Point mutations in a minibinder against S-adenosylmethionine decarboxylase proenzyme

The target is S-adenosylmethionine decarboxylase proenzyme from Bacillales.

Target sequence: MDLKNLALGRHVLIEYYGCTTEIIENNGLIEQYMREAADHAGARVVESVFHHFNPYGVSGAVIIAESHLTIHTWPEYDFASVDVYTCGDEVDPSKAADYLSVKLQAKKTELMEIPRGIAGKIKQFANQRDNKKPEKIEMEKSEG

Starting binder sequence: GPEEDTRRAHRALQRAIEEGLADADDPNTQDFTRVYEEVVRTGEFTDAAVWRLLQMLTHTLEVFHLRRALRRAQ

A model of the two together, with the target as the first chain:
């Protein structure tokens, strides 16, 4: 079965090693690239907030209709860590990851995806807690 | 700086609420607002305050979207 039909959301973690120091210490540039990465993933950007920490590093978030992206950079180690957190299947986080690999000039990129909210497990343990009305959770079309 | 970024974080949550991507009545939204108002009241616009508000913002969005996805799975 297609895993994304079994999970409510996706959490993609990306590690960028050997990034160009001058890029990942630059708050404005990182904000720009993160918003562009969201666009490349097919997400609708709503807002962004970025902050440069003394003495080093940028942290920030891009709010998208599908949830958010975050980044933390360590210019002193030429390293950046990015999270892409989505619910639904309309965005492709791998496109954001690839875009940022190029823009941050990473020498090595590592990606891991964690499915969030496995529907079968949620139903299994909710039914154990609520014996009175064991109604099934339908994945395909129940909206409030 | 920290003051501008603090105010941008608050604006971002308000935009999310306006777009139906967060819930004004959610306890996480209320906690964010309480912390934000304290920062504004005291004038203590620090790196730590921005970091805290960013973490609260993303947590609020995560919870909202997972709850919505769960309701749609019924």
């Amino acid at each position: 079965m297609d895993l994304k039909n079994l999970a409510l959301g996706r959490h993609v973690l990306i590690e960028y090693y050997g990034c160009t120091t001058e890029i990942i210490e630059n708050n404005g540039l990182i904000e720009q690239y993160m918003r562009e990465a969201a666009d490349h993933a097919g997400a609708r950007v709503v807002e962004s907030v970025f902050h440069h920490f003394n003495p080093y590093g940028v942290s920030g978030a891009v709010i998208i209709a599908e949830s958010h992206l975050t980044i933390h950079t360590w210019p002193e180690y030429d390293f950046a860590s990015v999270d892409v957190y989505t619910c639904g299947d309309e965005v492709d986080p791998s496109k954001a990851a690839d875009y940022l690999s190029v823009k941050l000039q990473a020498k090595k990129t590592e990606l891991m995806e964690i499915p969030r909210g496995i529907a079968g497990k949620i139903k299994q343990f909710a039914n154990q807690r609520d014996n009175k009305k064991p109604e099934k959770i339908e994945m395909e079309k129940s909206e409030g | 700086g920290p003051e501008e970024d603090t105010r941008r974080a608050h604006r971002a949550l308000q935009r999310a609420i306006e777009e139906g991507l967060a819930d004004a009545d959610d306890p996480n939204t209320q906690d964010f607002t309480r912390v934000y108002e304290e920062v504004v009241r005291t004038g203590e616009f620090t790196d730590a305050a921005v970091w805290r508000l960013l973490q609260m913002l993303t947590h609020t969005l995560e919870v909202f979207h997972l709850r919505r996805a769960l309701r749609r799975a019924q």

All structures and binding changes described here are computed predictions, not measurements.

(1) The first candidate carries L54T in binder helix 3, where Leu54 rests against target Val49. The predicted consequence is weakened binding. Thr54 only grazes target Val49 and Ala61, suggesting that it is too short and polar to cover this nonpolar patch. The starting sequence remains the working design.

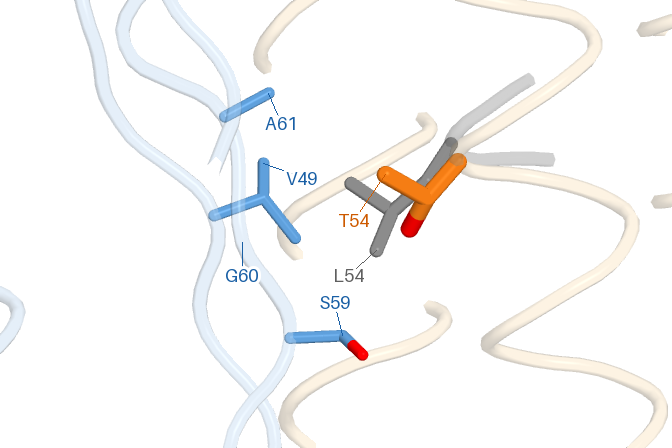
L54T, with the old side chain in gray, the new one in orange, and target residues including Val49, Ser59 and Ala61 in blue. Only one of the repeated predictions is pictured each time, with dashes for its possible hydrogen bonds; only those that persist from model to model count as bonds in the text.

(2) D5E alters Asp5 in binder helix 1, which lies against target His51 and hydrogen-bonds to it. The variant's predicted affinity is far lower than that of the working design. The binder cannot be placed reliably on the target, so the contacts of Glu5 are unknown. Because the charge is unchanged, the extra methylene may spoil the hydrogen-bond geometry.

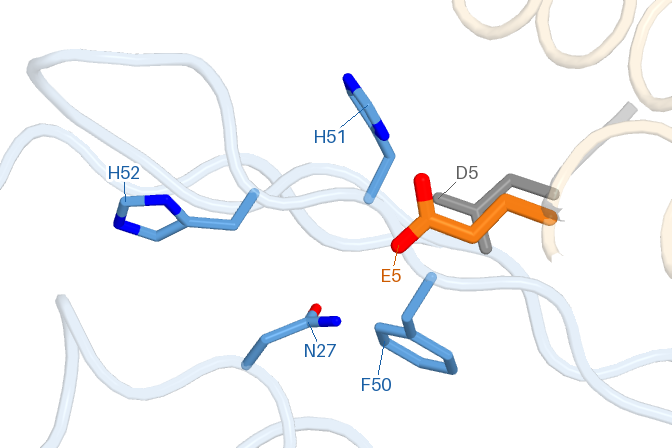
D5E beside target Phe50, His51 and His52.

(3) W51A replaces Trp51 of binder helix 3, which contacts target Phe53, Ser59 and His72. With this mutation, the binder is predicted to grip the target far better, and the candidate becomes the working design. Ala51 keeps only the Phe53 contact, while binder Leu21 gains one with target Val46. The bulky indole may have kept the binder from settling against the target's strands, despite touching more residues.

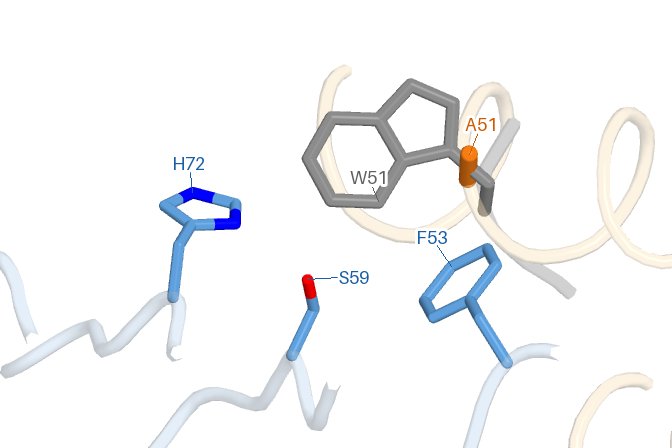
W51A with target Phe53, Ser59 and His72.

(4) L61F puts an aromatic ring in binder helix 3, where Leu61 meets target Ile63. The mutation is predicted to be a large setback. Phe61 still touches Ile63, and binder Leu66 gains target Tyr85 and Cys87. However, binder Arg15 and Leu21 lose their packing against target Val46, and binder Leu54 loses target Ser59. The rigid ring probably shifts the binder, trading contacts across the interface.

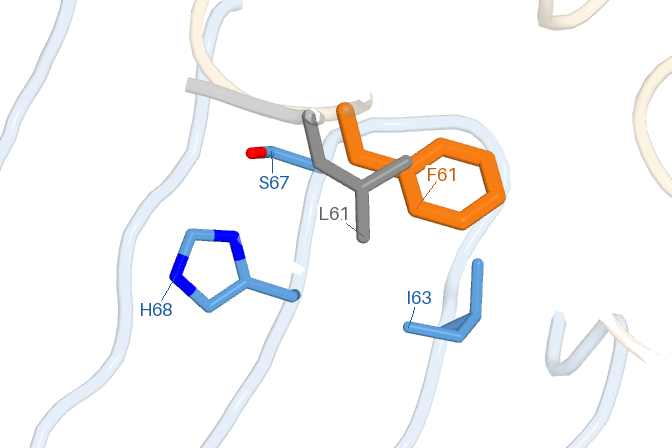
L61F near target Ile63, Ser67 and His68.

(5) L54A shortens binder Leu54, which in the working design touches target Val49 and Ser59. Once this mutation is made, binding is expected to decrease sharply. No dependable bound arrangement emerges. Taken with the threonine result, this suggests that the site needs the nonpolar reach of leucine.

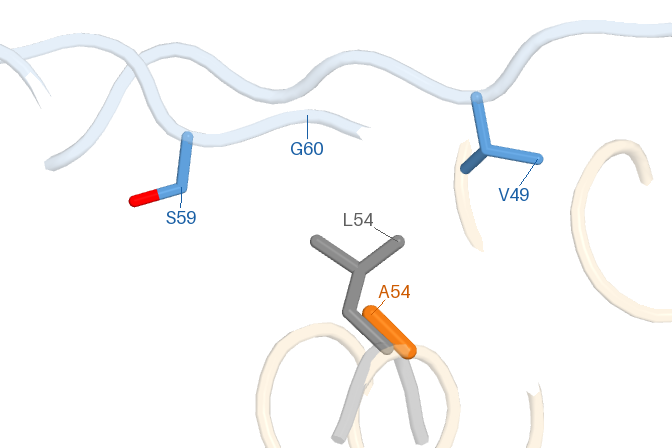
L54A alongside target Val49, Ser59 and Gly60.

(6) R15W changes Arg15 in binder helix 1, which forms a salt bridge with target Glu47, leans on target Val46 and hydrogen-bonds to the Val46 backbone. The computed consequence is greatly weakened binding. Trp15 touches both residues but makes neither polar interaction, a plausible source of the loss. In addition, binder Arg8 comes close to the similarly charged target Arg35, and binder Leu54 parts from target Ser59.

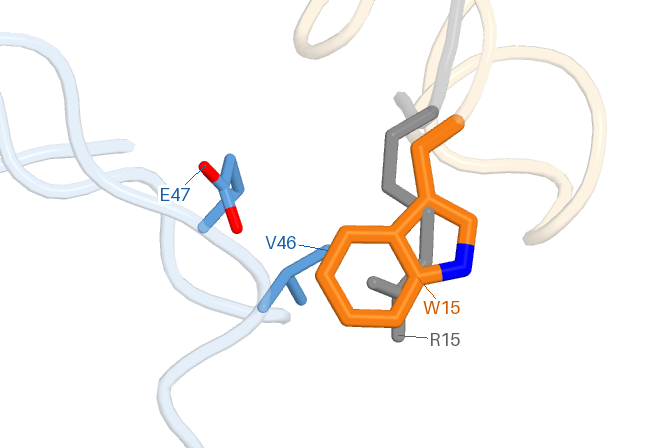
R15W next to target Val46 and Glu47.

(7) V50A trims Val50 of binder helix 3, which sits against target His51. The candidate's modelled affinity is far below that of the working design. Ala50 still touches His51, so no lost partner explains the result. Valine's two methyl groups may simply cover the ring more fully.

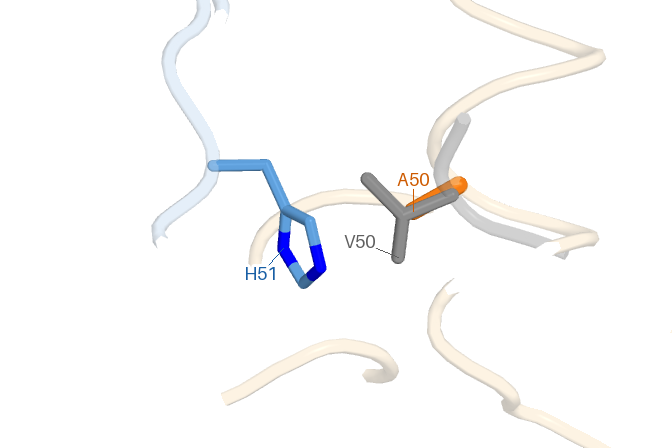
V50A and target His51.

(8) E19L removes the charge from Glu19 in binder helix 1, the salt-bridge partner of target Arg44. With E19L, the binder is predicted to hold the target about as well as before, and the mutation is not carried forward. Leu19 lies against target Val46 instead. Either the salt bridge contributes little, or the nonpolar contact makes up for it.

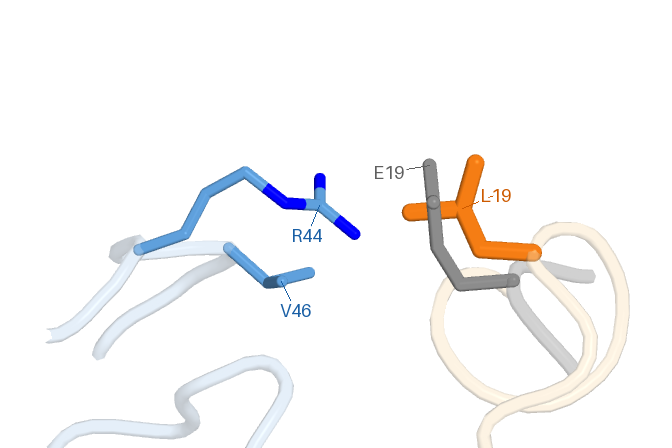
E19L with target Arg44 and Val46.

(9) H65D introduces an acid into binder helix 3, where His65 contacts target Ser67, Tyr85 and Cys87. The prediction is a major setback. Asp65 hydrogen-bonds to both the backbone and side chain of Ser67 and still touches Cys87, but no longer reaches Tyr85. The new bonds apparently do not repay the loss of the ring and the cost of drawing a carboxylate away from water.

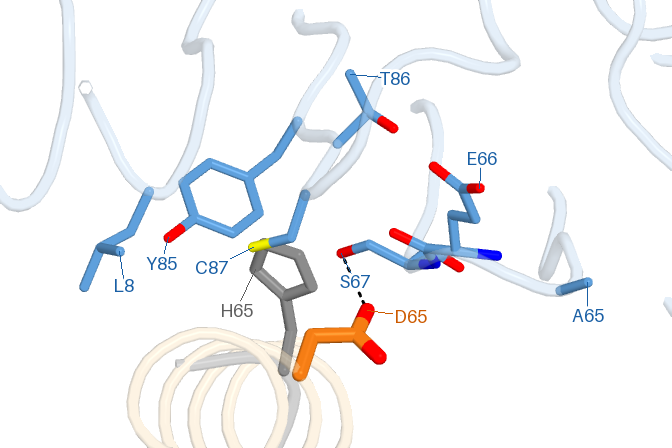
H65D among target residues including Ser67, Tyr85 and Cys87.

(10) T58V exchanges a hydroxyl for a methyl group in binder helix 3, where Thr58 lies against target His68 and Thr70. Binding is expected to increase, and this candidate, which also carries W51A, becomes the working design. Val58 has the same partners. Threonine makes no hydrogen bond to the target here, so a nonpolar side chain of similar shape is probably easier to bury.

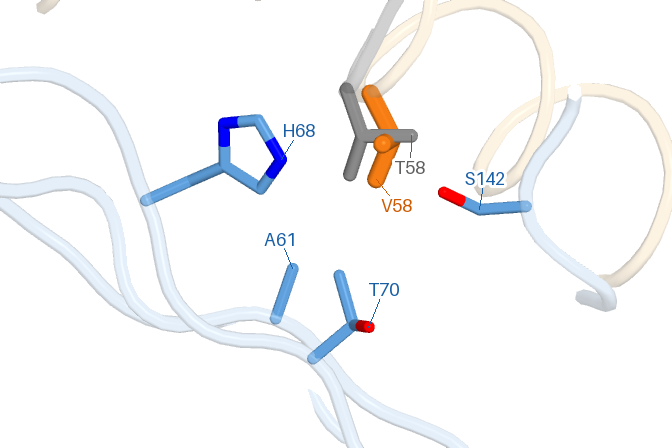
T58V facing target Ala61, His68 and Thr70.

(11) D5Y replaces binder Asp5, the hydrogen-bond partner of target His51, with an aromatic residue. The predicted consequence is much weaker binding. Tyr5 touches target Phe50 and His51, but the hydrogen bond is gone. Together with D5E, this points to a need for a short, well-placed acceptor that extra contact area cannot replace.

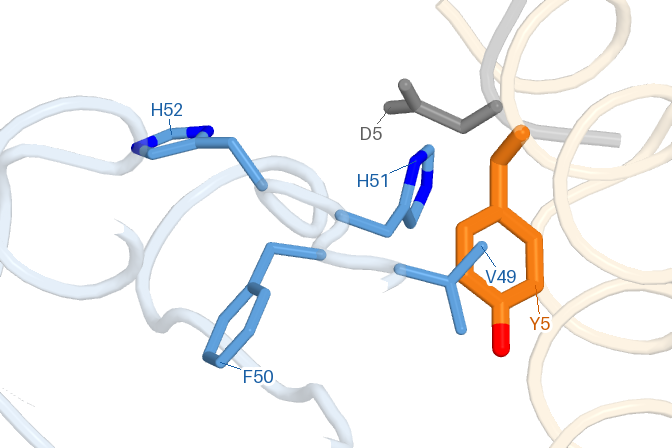
D5Y near target Val49, Phe50, His51 and His52.

(12) A51E places a charge at binder Ala51, which touches target Phe53. The variant's computed affinity is about the same as that of the working design, which keeps alanine. Glu51 likewise contacts only Phe53. The position seems to accept a flexible, charged side chain, so the earlier gain probably comes from removing tryptophan more than from any special fit of alanine.

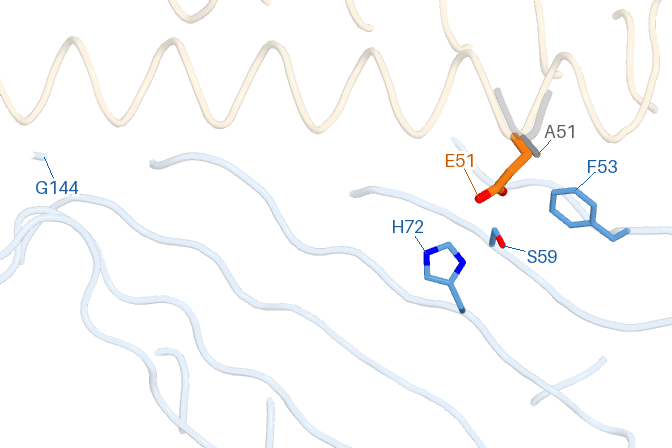
A51E beside target Phe53, Ser59 and His72.

(13) L61K substitutes lysine for binder Leu61, the neighbor of target Ile63. With this mutation, the modelled grip on the target is far worse. Lys61 touches target Ile63 and Ser67 and hydrogen-bonds to the backbone of target Ile64. Elsewhere, binder Arg8 gains a salt bridge with target Glu47, binder Ala9 meets target Val49, and binder His65 bonds to the backbone of target Ala65. The cost of burying a charge beside an isoleucine may outweigh all these additions.

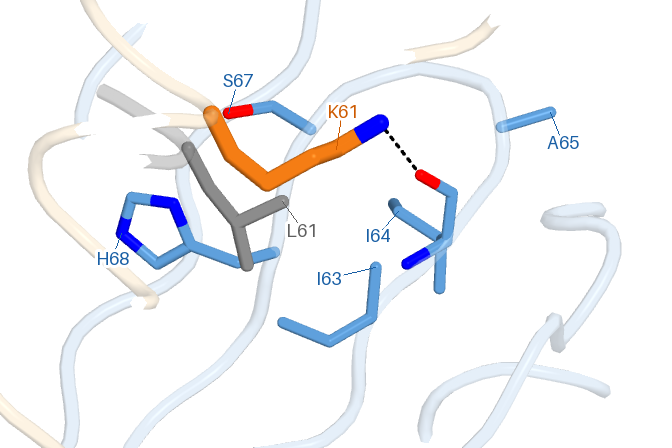
L61K with target Ile63, Ile64, Ala65 and Ser67.

(14) V63L enlarges Val63 of binder helix 3, which has no persistent contact with the target. The mutation is computed to be a large setback. Leu63 also lacks a stable partner, although binder Glu19 picks up target Val46. These contacts do not explain the loss.

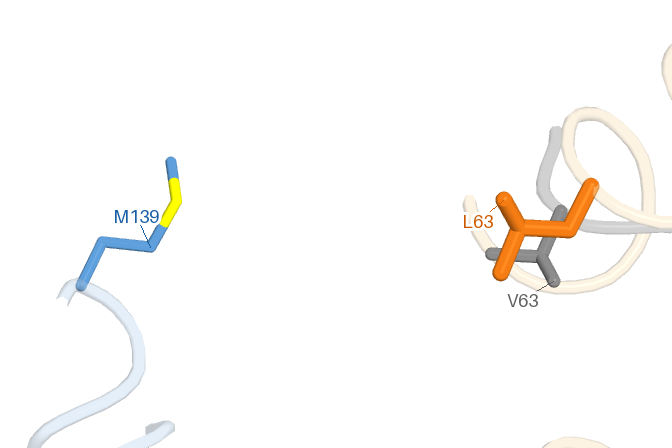
V63L and target Met139.

(15) H59F changes His59, another residue of binder helix 3 without a lasting target contact. With phenylalanine in place, binding is expected to fall far below that of the working design. Phe59 makes no consistent contact either, so the interface offers no clear reason.

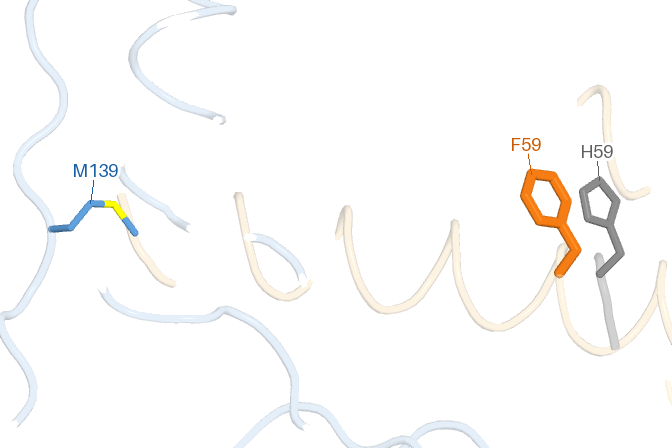
H59F shown with target Met139.

(16) L21V shortens Leu21, which lies in a binder loop and touches target Ala65. The predicted consequence is strengthened binding, and L21V joins W51A and T58V in the working design. Val21 keeps the Ala65 contact, and binder Glu19 now rests on target Val46. The smaller side chain may let the loop sit more comfortably. The Glu19 contact also appears with V63L, so it is unlikely to explain the gain alone.

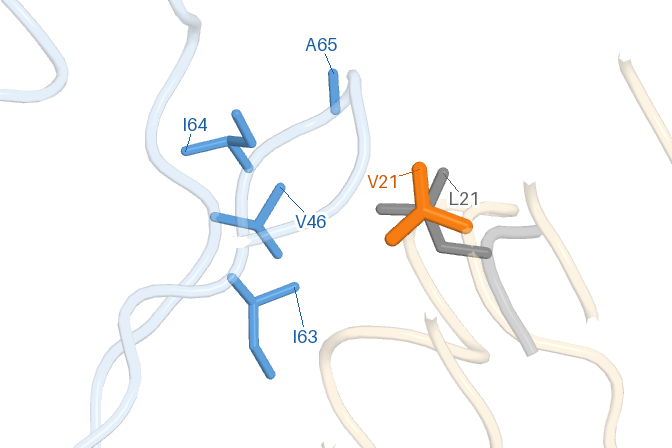
L21V near target Val46, Ile63, Ile64 and Ala65.

(17) H59E puts an acid in place of binder His59, which has no regular partner on the target. Predicted affinity is about level with that of the working design, and histidine is retained. Glu59 also makes no sustained contact. Its contrast with phenylalanine may reflect a preference for polar residues here, though the contacts cannot confirm this.

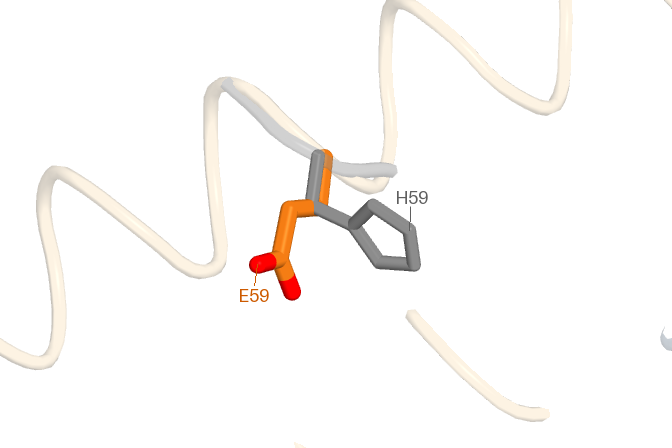
H59E, with no target residue close enough to be drawn.

(18) L54F enlarges binder Leu54, which contacts target Val49 and Ser59. With L54F, the binder is predicted to hold the target far less well. Phe54 touches target Val49, Phe50 and His51 but not Ser59. Binder Ala69 gains target Cys87, while binder Ala16 loses target Ile63. The ring probably displaces the binder, and since smaller residues also fare worse, leucine appears to match the available space.

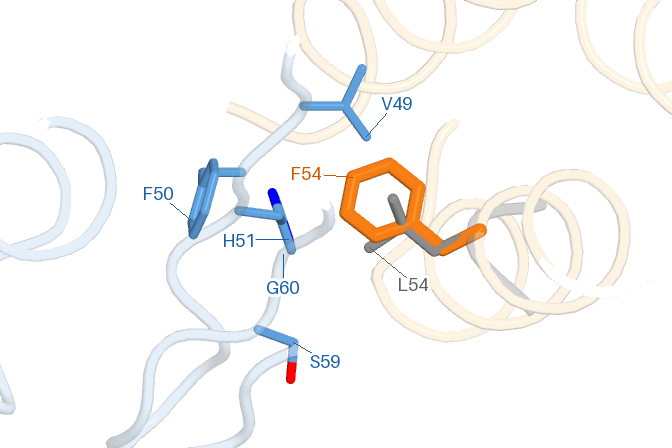
L54F alongside target Val49, Phe50, His51 and Ser59.

The best design overall combines W51A, T58V and L21V. It is predicted to bind far better than the starting design, and its interface is modelled with confidence.

Final binder sequence: GPEEDTRRAHRALQRAIEEGVADADDPNTQDFTRVYEEVVRTGEFTDAAVARLLQMLVHTLEVFHLRRALRRAQ

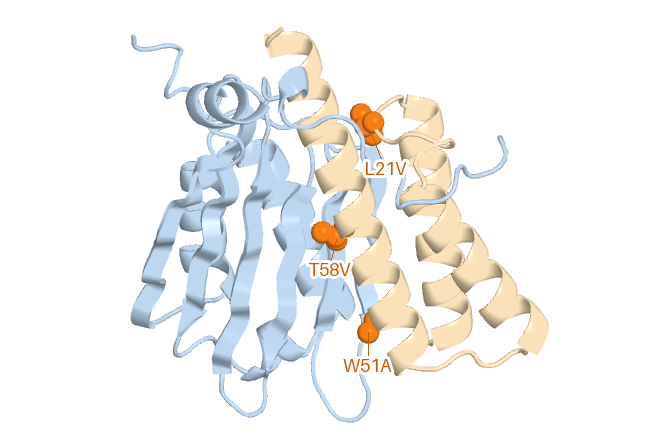
The final complex, with the target in pale blue, the binder in pale orange, and the side chains changed by L21V, W51A and T58V as orange spheres.

The predictions favor a binder that lays medium-sized aliphatic side chains from helix 3 across the target's strands. Binder Val50 covers target His51, Leu54 meets target Val49 and Ser59, Val58 meets target His68 and Thr70, and Leu61 meets target Ile63. Fit appears to matter more than the number of partners. The changes to avoid are shrinking binder position 50 or 54, placing phenylalanine at 54 or 61, and placing lysine at 61. Binder position 51 does better with alanine or glutamate than with tryptophan, and valine is preferred to threonine at 58 and to leucine at loop position 21.

Around this core, the predictions favor particular polar residues on the binder: the short Asp5 for its hydrogen bond to target His51, and histidine over aspartate at 65, near target Ser67 and Cys87. Arginine is preferred to tryptophan at binder position 15, although its early contacts are not evident in the final complex. Binder Arg8 and Glu62 form salt bridges with target Glu31 and Arg116, respectively, and binder Asp47 hydrogen-bonds to target His51 and the Asn54 backbone, but no candidate tests these positions. The salt bridge of binder Glu19 appears replaceable. Positions without stable target contacts still call for care, since phenylalanine at binder position 59 and leucine at 63 are each predicted to weaken binding greatly.